The target is a DUF6088 family protein from Gammaproteobacteria.

Target sequence: MSYFSSVLENTSVTVYELVERRIRRSRRYVFLRSDFNELGSPSQVGRSLLRLCKSGRLLKIGHGVYTKARFNRISNNVMPASPGGADAVFIAVLRRLNLSYELTGMTADYMQGKTSQVPAFMEVKLKKRLYRKLIIGKLLYNLNVAHKSK

Starting minibinder sequence: ESEAFKDFLKRLKELFDLMQVSPPSAKIAMRELIALPPAIAKYLSEKEQKEVKKLVKIFREEFKKAHPDFTDEEIDS

The two are predicted to dock like this:
Amino acid sequence: MSYFSSVLENTSVTVYELVERRIRRSRRYVFLRSDFNELGSPSQVGRSLLRLCKSGRLLKIGHGVYTKARFNRISNNVMPASPGGADAVFIAVLRRLNLSYELTGMTADYMQGKTSQVPAFMEVKLKKRLYRKLIIGKLLYNLNVAHKSK
Amino acid sequence: ESEAFKDFLKRLKELFDLMQVSPPSAKIAMRELIALPPAIAKYLSEKEQKEVKKLVKIFREEFKKAHPDFTDEEIDS
């Protein structure tokens, strides 16, 4: 009695649908390209991620790095959807790349309550180099790309 | 469109960019946005005043989506 319903439910799962579903159902806001390796060929996964970016569901913020996104009527642009702004997205990227970090300077002072002055930019120290240039919204998080020989 | 309204639109976009950086930056942006319409109201037409009110409402909605841990009281303070 339900054979046609069962067949229809199973016949059209595409690589795109698998990629989209993983992103939609995830609690994470930041994704690496490698998060999708088992879902299809490299080219199938790449096309799926590109399609999500073109539809405004995803933003590519660096090489192999993506974040959930949505359209914003004030900026008339696709913007990150993550709570906490671009700073929160950047920290999430560091965690996804397993990079140890320390908040420093005025950022650390503000977070510790030592000052009420909000820092103009987030100050972060990394133990390891961040090889990837990150653009999140209009902000460039590229502080450690040039420090290869440190 | 009046010069005051054009200036408001330019500032609105700047404040939106600031709002997207971090929760503390967003609070600074919202505080300025709340103060701006009353300061320029006398230079705006009735049509422009309605549009400013609409844009502030949209900005507040976007603020809540971007920074869901803020209460309405925190946003308005």

All structures and binding effects described here are computed, and only experiments could confirm them.

## Mutant 1: positions 16 and 55

What happens when the binder changes F to Y at position 16 and L to K at position 55?

Prediction: The modelled interface deteriorates. In the binder's first helix, F16 rests against target N72, I74 and S75. Tyrosine keeps these contacts, hydrogen-bonds to N72 and reaches target M79. Position 55, in the third helix, only grazes target I74 either way. The contacts do not explain the decline, and the starting design stays.

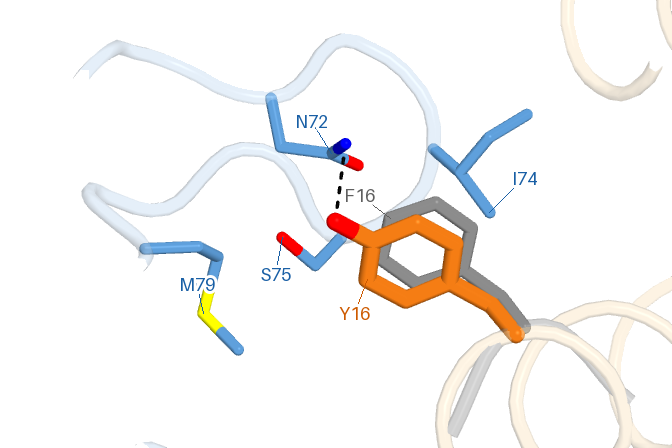
F to Y at position 16 beside target N72, I74, S75 and M79, with the old side chain gray, the new one orange and target residues blue. The close-ups each come from a single predicted structure, whose polar contacts are dashed; only those that persist from model to model count as bonds in the text.

## Mutant 2: positions 12 and 65

What about L to I at position 12 with K to Q at position 65?

Prediction: Computed affinity is essentially unchanged. Isoleucine loses leucine's contact with target I74. In the third helix, glutamine replaces a positive charge near target R70 with a hydrogen bond to it. A loss and a gain may cancel, and neither change is kept.

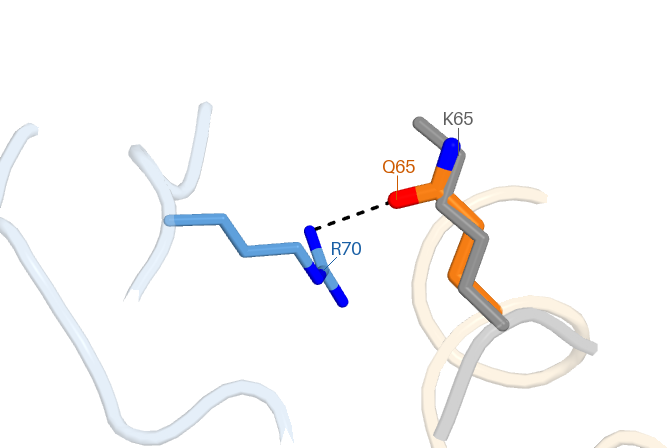
K to Q at position 65, with target R70.

## Mutant 3: position 24

How does the binder respond to P to V at position 24?

Prediction: Predicted affinity is far lower, and the binder cannot be placed reliably on the target. P24, early in the second helix, lies against target Y110 and V118. Valine is also nonpolar, so proline's ring shape or its restraint on the backbone probably matters.

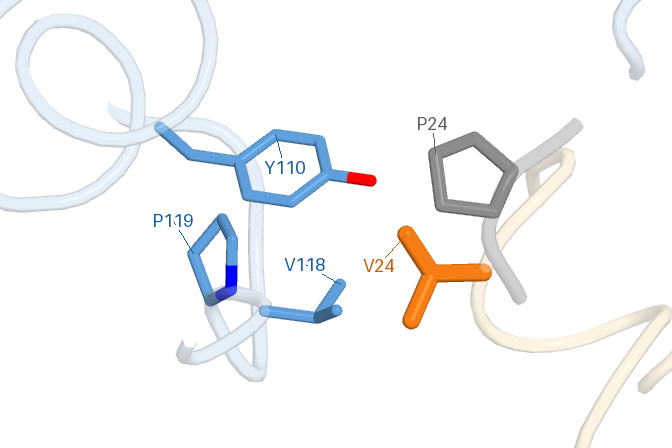
P to V at position 24, with target Y110, V118 and P119.

## Mutant 4: positions 20, 55 and 68

What follows from Q to L at position 20, L to A at position 55 and P to A at position 68?

Prediction: The modelled interface deteriorates sharply, leaving no dependable binding arrangement. Beforehand, Q20 in the first helix touches target M79, L55 brushes target I74, and the loop residue P68 meets target P83. The alanines remove nonpolar bulk and a rigid ring, but this mutant cannot single out a cause.

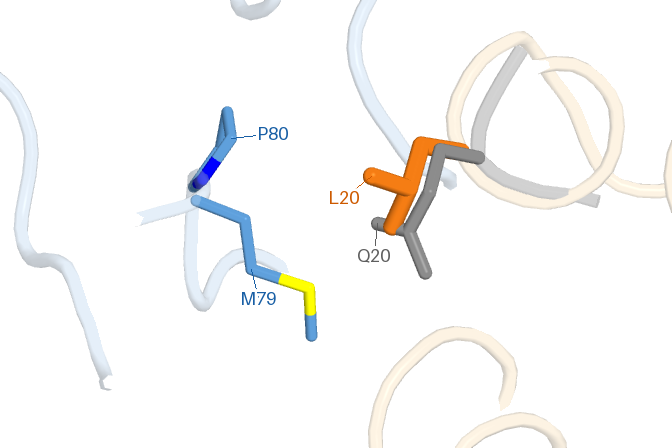
Q to L at position 20, with target M79 and P80.

## Mutant 5: positions 17, 20 and 21

What is the effect of D to L at position 17, Q to S at position 20 and V to L at position 21?

Prediction: Computed affinity is much lower, and the binder's placement becomes uncertain. In the starting design, D17 forms a salt bridge with target K138, while the backbone at positions 20 and 21 hydrogen-bonds to the target backbone around A86 and D87. Removing the charge or reshaping this close-fitting stretch could each do harm.

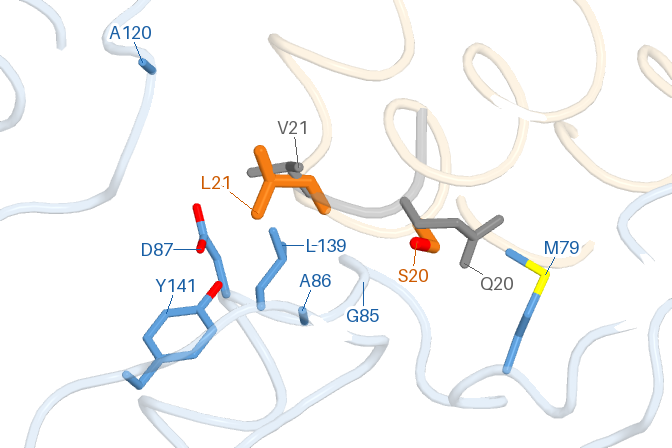
V to L at position 21 and Q to S at position 20, with target M79, G85, A86, D87, A120, L139 and Y141.

## Mutant 6: position 20

What does Q to L at position 20 do alone?

Prediction: The modelled interface improves, making this the best design so far. Like glutamine, leucine touches target M79 and keeps the backbone hydrogen bond to target A86. The contacts are the same, though a nonpolar side chain may suit methionine better. Mutant 4's decline therefore seems to involve its other changes.

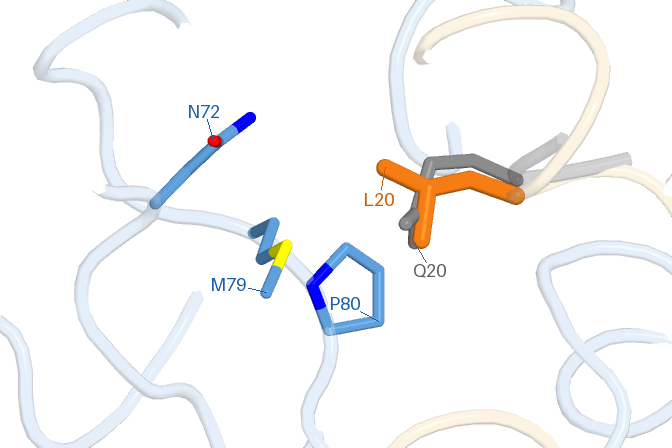
Q to L at position 20, with target N72, M79 and P80.

## Mutant 7: positions 62, 67 and 68

With L20 in place, what comes of E to A at position 62, H to F at position 67 and P to G at position 68?

Prediction: Predicted affinity is far lower, and no trustworthy complex emerges. E62 in the third helix pairs with target R70 and R73, which alanine cannot do. In the following loop, H67 and P68 lie against target G84 and P83. Lost charge pairing, added bulk and a looser backbone are all possible causes.

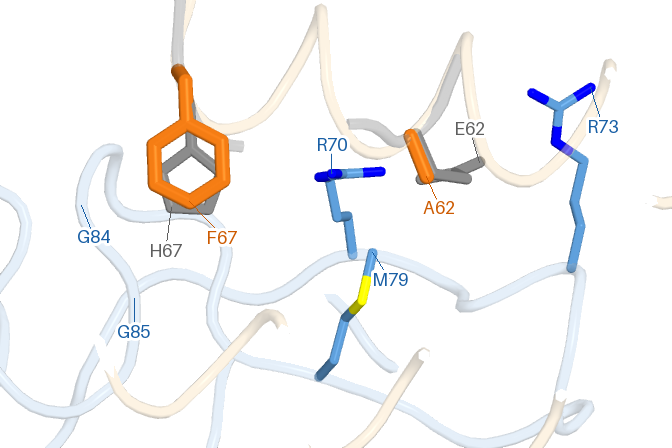
E to A at position 62 and H to F at position 67, laid onto the earlier design's pose, with target R70, R73, M79, G84 and G85.

## Mutant 8: position 13

Does K to R at position 13 make a difference?

Prediction: Computed affinity is lower. Both residues are positive, and both make only glancing contact with target I74 from the first helix, so the contacts offer no explanation. K13 stays.

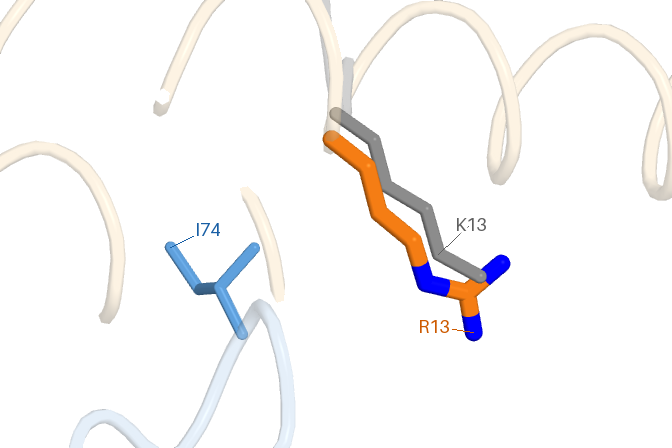
K to R at position 13, with target I74.

## Mutant 9: positions 20 and 62

How do L to V at position 20 and E to Q at position 62 work together?

Prediction: The modelled interface deteriorates. Valine keeps leucine's contacts and adds target P80. Glutamine gives up the salt bridges to target R70 and R73 for a hydrogen bond to target N72. Elsewhere, binder K65 leaves R70, while binder K13 and L55 settle against target S75 and I74. The missing negative charge is a plausible cause, but it is not tested alone.

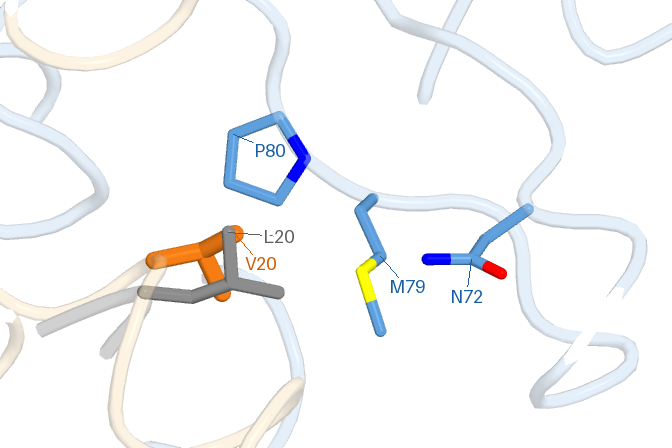
L to V at position 20, with target N72, M79 and P80.

## Mutant 10: positions 25 and 65

What results from S to L at position 25 and K to L at position 65?

Prediction: Predicted affinity is higher, and both changes join the best design so far. In the second helix, serine hardly reaches target V118, whereas leucine makes nonpolar contact with it. L65 still lies against target R70 but removes a positive charge from beside R70 and R73. Either change could account for the gain.

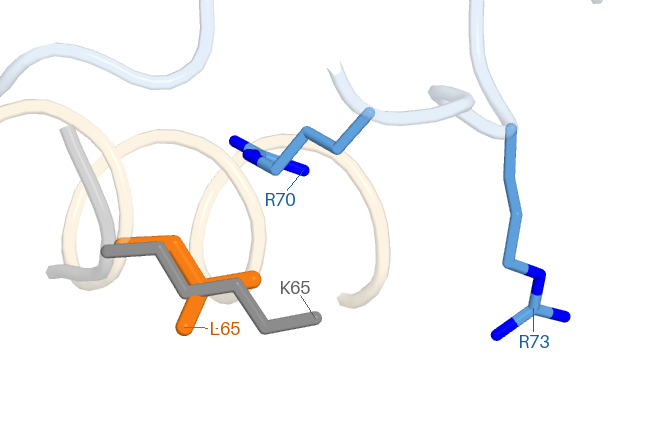
K to L at position 65, with target R70 and R73.

## Mutant 11: positions 22 and 25

What if the binder takes S to V at position 22 and L to W at position 25?

Prediction: The modelled interface deteriorates severely, with no reliable placement of the binder. S22, in the loop between the first two helices, sits against target D87, and L25 against target V118. Valine may be a poor neighbour for aspartate, or tryptophan may be too large.

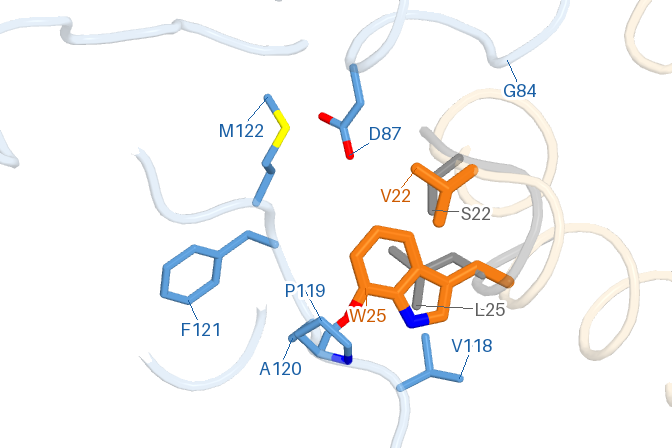
L to W at position 25 and S to V at position 22, with target G84, D87, V118, P119, A120, F121 and M122.

## Mutant 12: positions 16, 37 and 47

How does the design fare with F to N at position 16, P to A at position 37 and K to E at position 47?

Prediction: Computed affinity is higher, and all three changes enter the best design so far. Asparagine gives up phenylalanine's contact with target M79, keeps target I74 and hydrogen-bonds to target N72. Binder E62 also gains a hydrogen bond to N72. A small polar residue may fit well here. Positions 37 and 47 make no lasting target contact, but they could contribute through helix stability or overall charge.

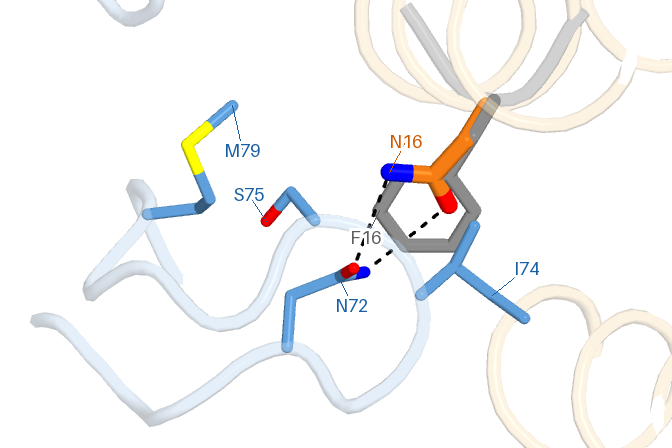
F to N at position 16, with target N72, I74, S75 and M79.

## Mutant 13: positions 21, 65 and 67

What happens with V to F at position 21, L to K at position 65 and H to K at position 67?

Prediction: Predicted affinity is much lower. F21 retains valine's backbone hydrogen bonds and its contact with target L139. K65 puts positive charge back near target R70. K67 loses histidine's contact with target G84 and only skims target P83, while binder A66 loses its backbone hydrogen bond to G84. Loosening this region may matter, although the changes cannot be separated.

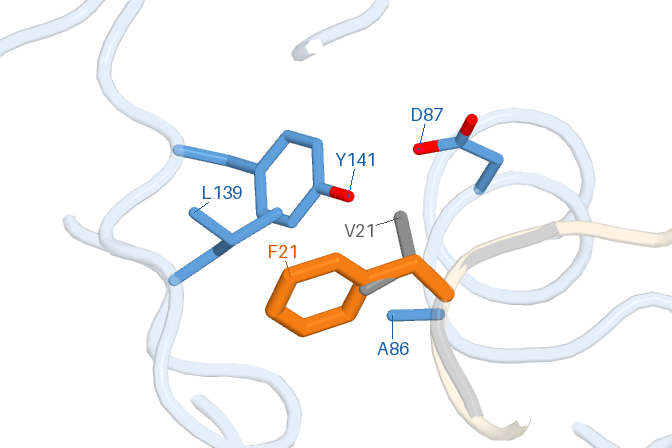
V to F at position 21, with target A86, D87, L139 and Y141.

## Mutant 14: position 65

What does L to H at position 65 do?

Prediction: The modelled interface is about as good as before. Histidine lies against target R70 as leucine does and adds a hydrogen bond to it. That bond brings no evident benefit, perhaps because water could supply a similar one. L65 stays.

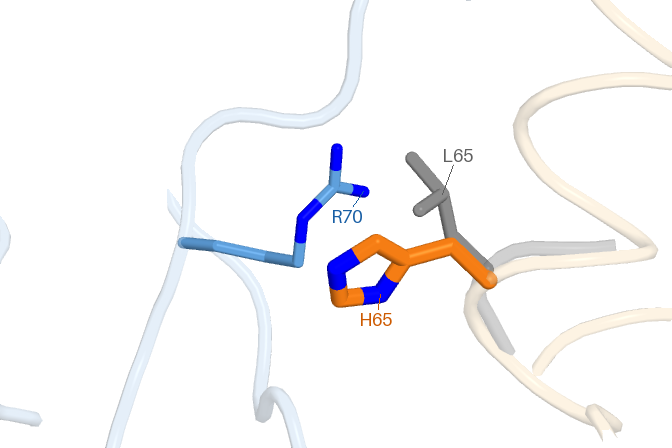
L to H at position 65, with target R70.

## Mutant 15: positions 21, 34 and 54

What about V to I at position 21, I to R at position 34 and K to R at position 54?

Prediction: Computed affinity holds steady. Isoleucine, branched like valine, preserves the contact with target L139 and the backbone hydrogen bonds to target A86 and D87. Positions 34 and 54, in the second and third helices, have no consistent target partner. None of the changes is kept.

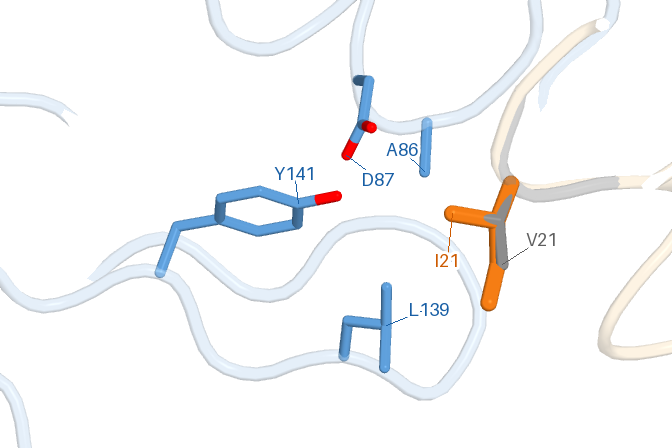
V to I at position 21, with target A86, D87, L139 and Y141.

## Mutant 16: positions 16, 17 and 21

What follows from N to M at position 16, D to G at position 17 and V to A at position 21?

Prediction: The modelled interface deteriorates. Methionine touches target N72 and I74 but lacks asparagine's hydrogen bond. Glycine loses the salt bridge to target K138. Alanine keeps the backbone hydrogen bonds but no longer reaches target L139. Each change removes an interaction, so the cost may be shared.

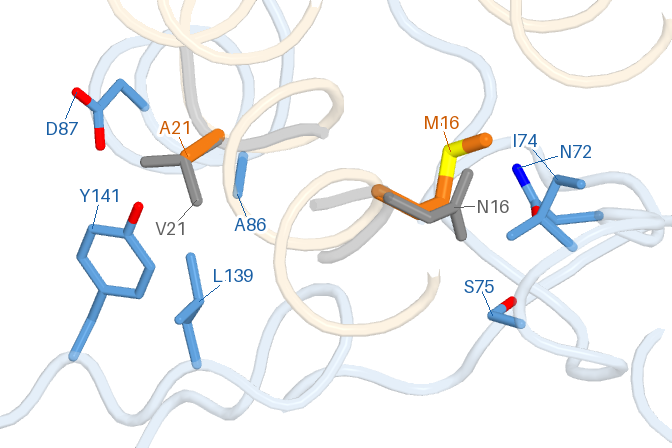
V to A at position 21 and N to M at position 16, with target N72, I74, S75, A86, D87, L139 and Y141.

## Mutant 17: position 66

How does A to V at position 66 turn out?

Prediction: Predicted affinity is about the same. This residue ends the third helix and hydrogen-bonds to target G84 through its backbone, which valine does too. The larger side chain finds no new partner, and A66 stays.

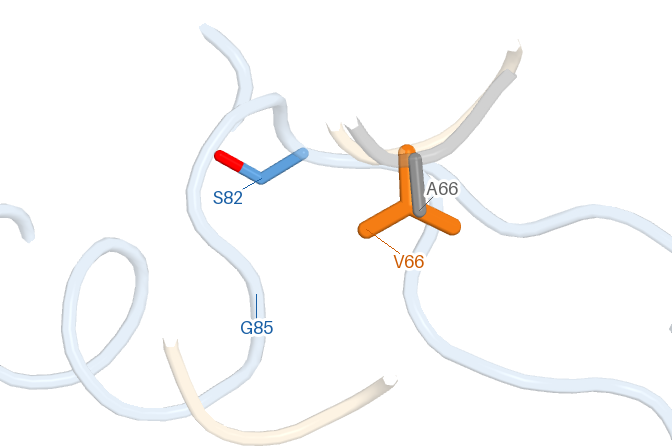
A to V at position 66, with target S82 and G85.

## Mutant 18: position 65

What is the effect of L to Y at position 65?

Prediction: The modelled interface neither improves nor deteriorates appreciably. Tyrosine rests against target R70 just as leucine does, suggesting room for varied shapes here. Leucine is retained.

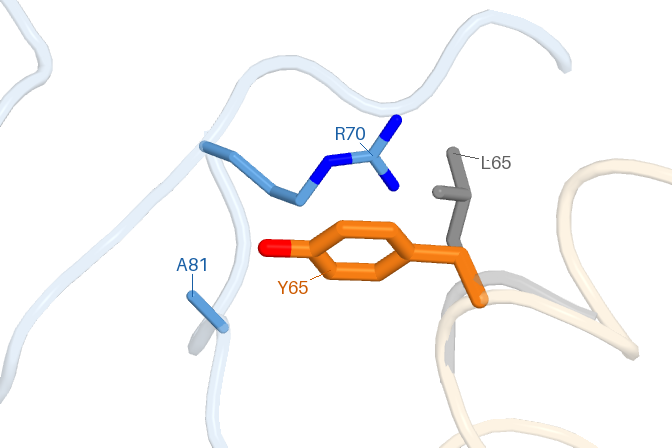
L to Y at position 65, with target R70 and A81.

## Mutant 19: positions 20 and 65

What comes of L to N at position 20 with L to K at position 65?

Prediction: Computed affinity barely moves, and neither change is kept. Asparagine maintains the contact with target M79 and the backbone hydrogen bond to target A86, so position 20 need not be nonpolar. Lysine again brings like charge near target R70. Unless the two effects offset, that charge costs little, which makes position 25 the likelier source of mutant 10's gain.

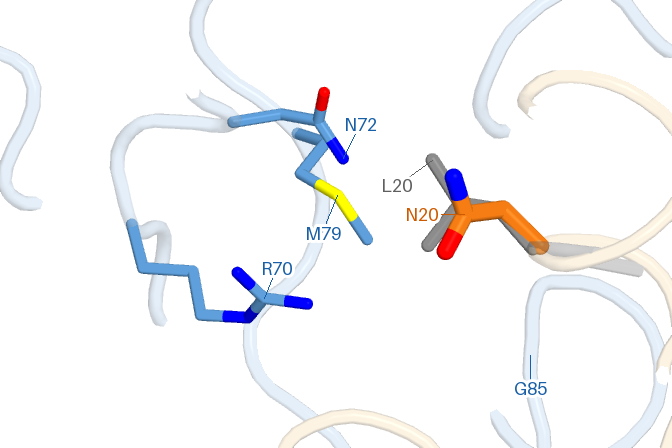
L to N at position 20, with target R70, N72, M79 and G85.

## What the predictions favor

The best design overall is mutant 12, with a confidently modelled interface and far higher predicted affinity than the starting design. It carries N16, L20, L25, A37, E47 and L65.

Its sequence: ESEAFKDFLKRLKELNDLMLVSPPLAKIAMRELIALAPAIAKYLSEEEQKEVKKLVKIFREEFKLAHPDFTDEEIDS

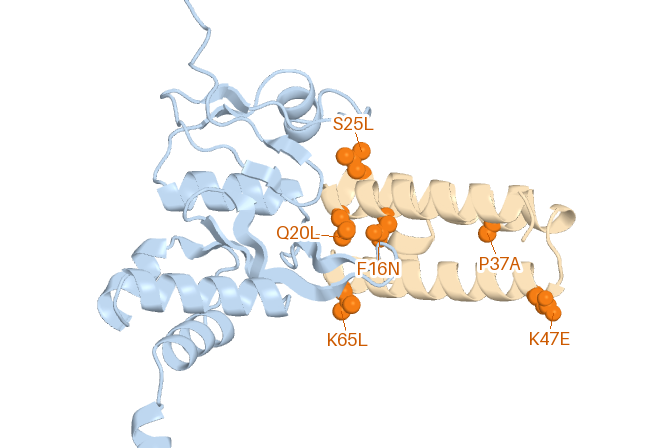
The whole final complex, with the target pale blue, the binder pale orange and side chains that differ from the start as orange spheres.

The predictions favor a binder whose backbone hydrogen-bonds to target A86 and D87 from positions 20 and 21, and to target G84 from position 66. Leucine or asparagine suits position 20 beside target M79, and valine or isoleucine suits position 21 beside target L139. Binder P24, L25 and I28 supply nonpolar contact with target V118, while binder L12, I58 and F59 do the same for target I74.

The favored polar pattern has asparagine at position 16 for target N72, aspartate at 17 for target K138, and glutamates at 61 and 62 facing target R73, with 62 also reaching target R70. Position 65 is tolerant, and an extra hydrogen bond there brings no predicted gain.

The clearest changes to avoid are valine in place of P24 and arginine in place of K13, each of which lowers predicted affinity alone. Evidence from combined changes also argues, less firmly, against removing the charge at 17 or 62, placing large aromatic residues at 21 or 25, or disturbing binder S22, L55, H67 and P68.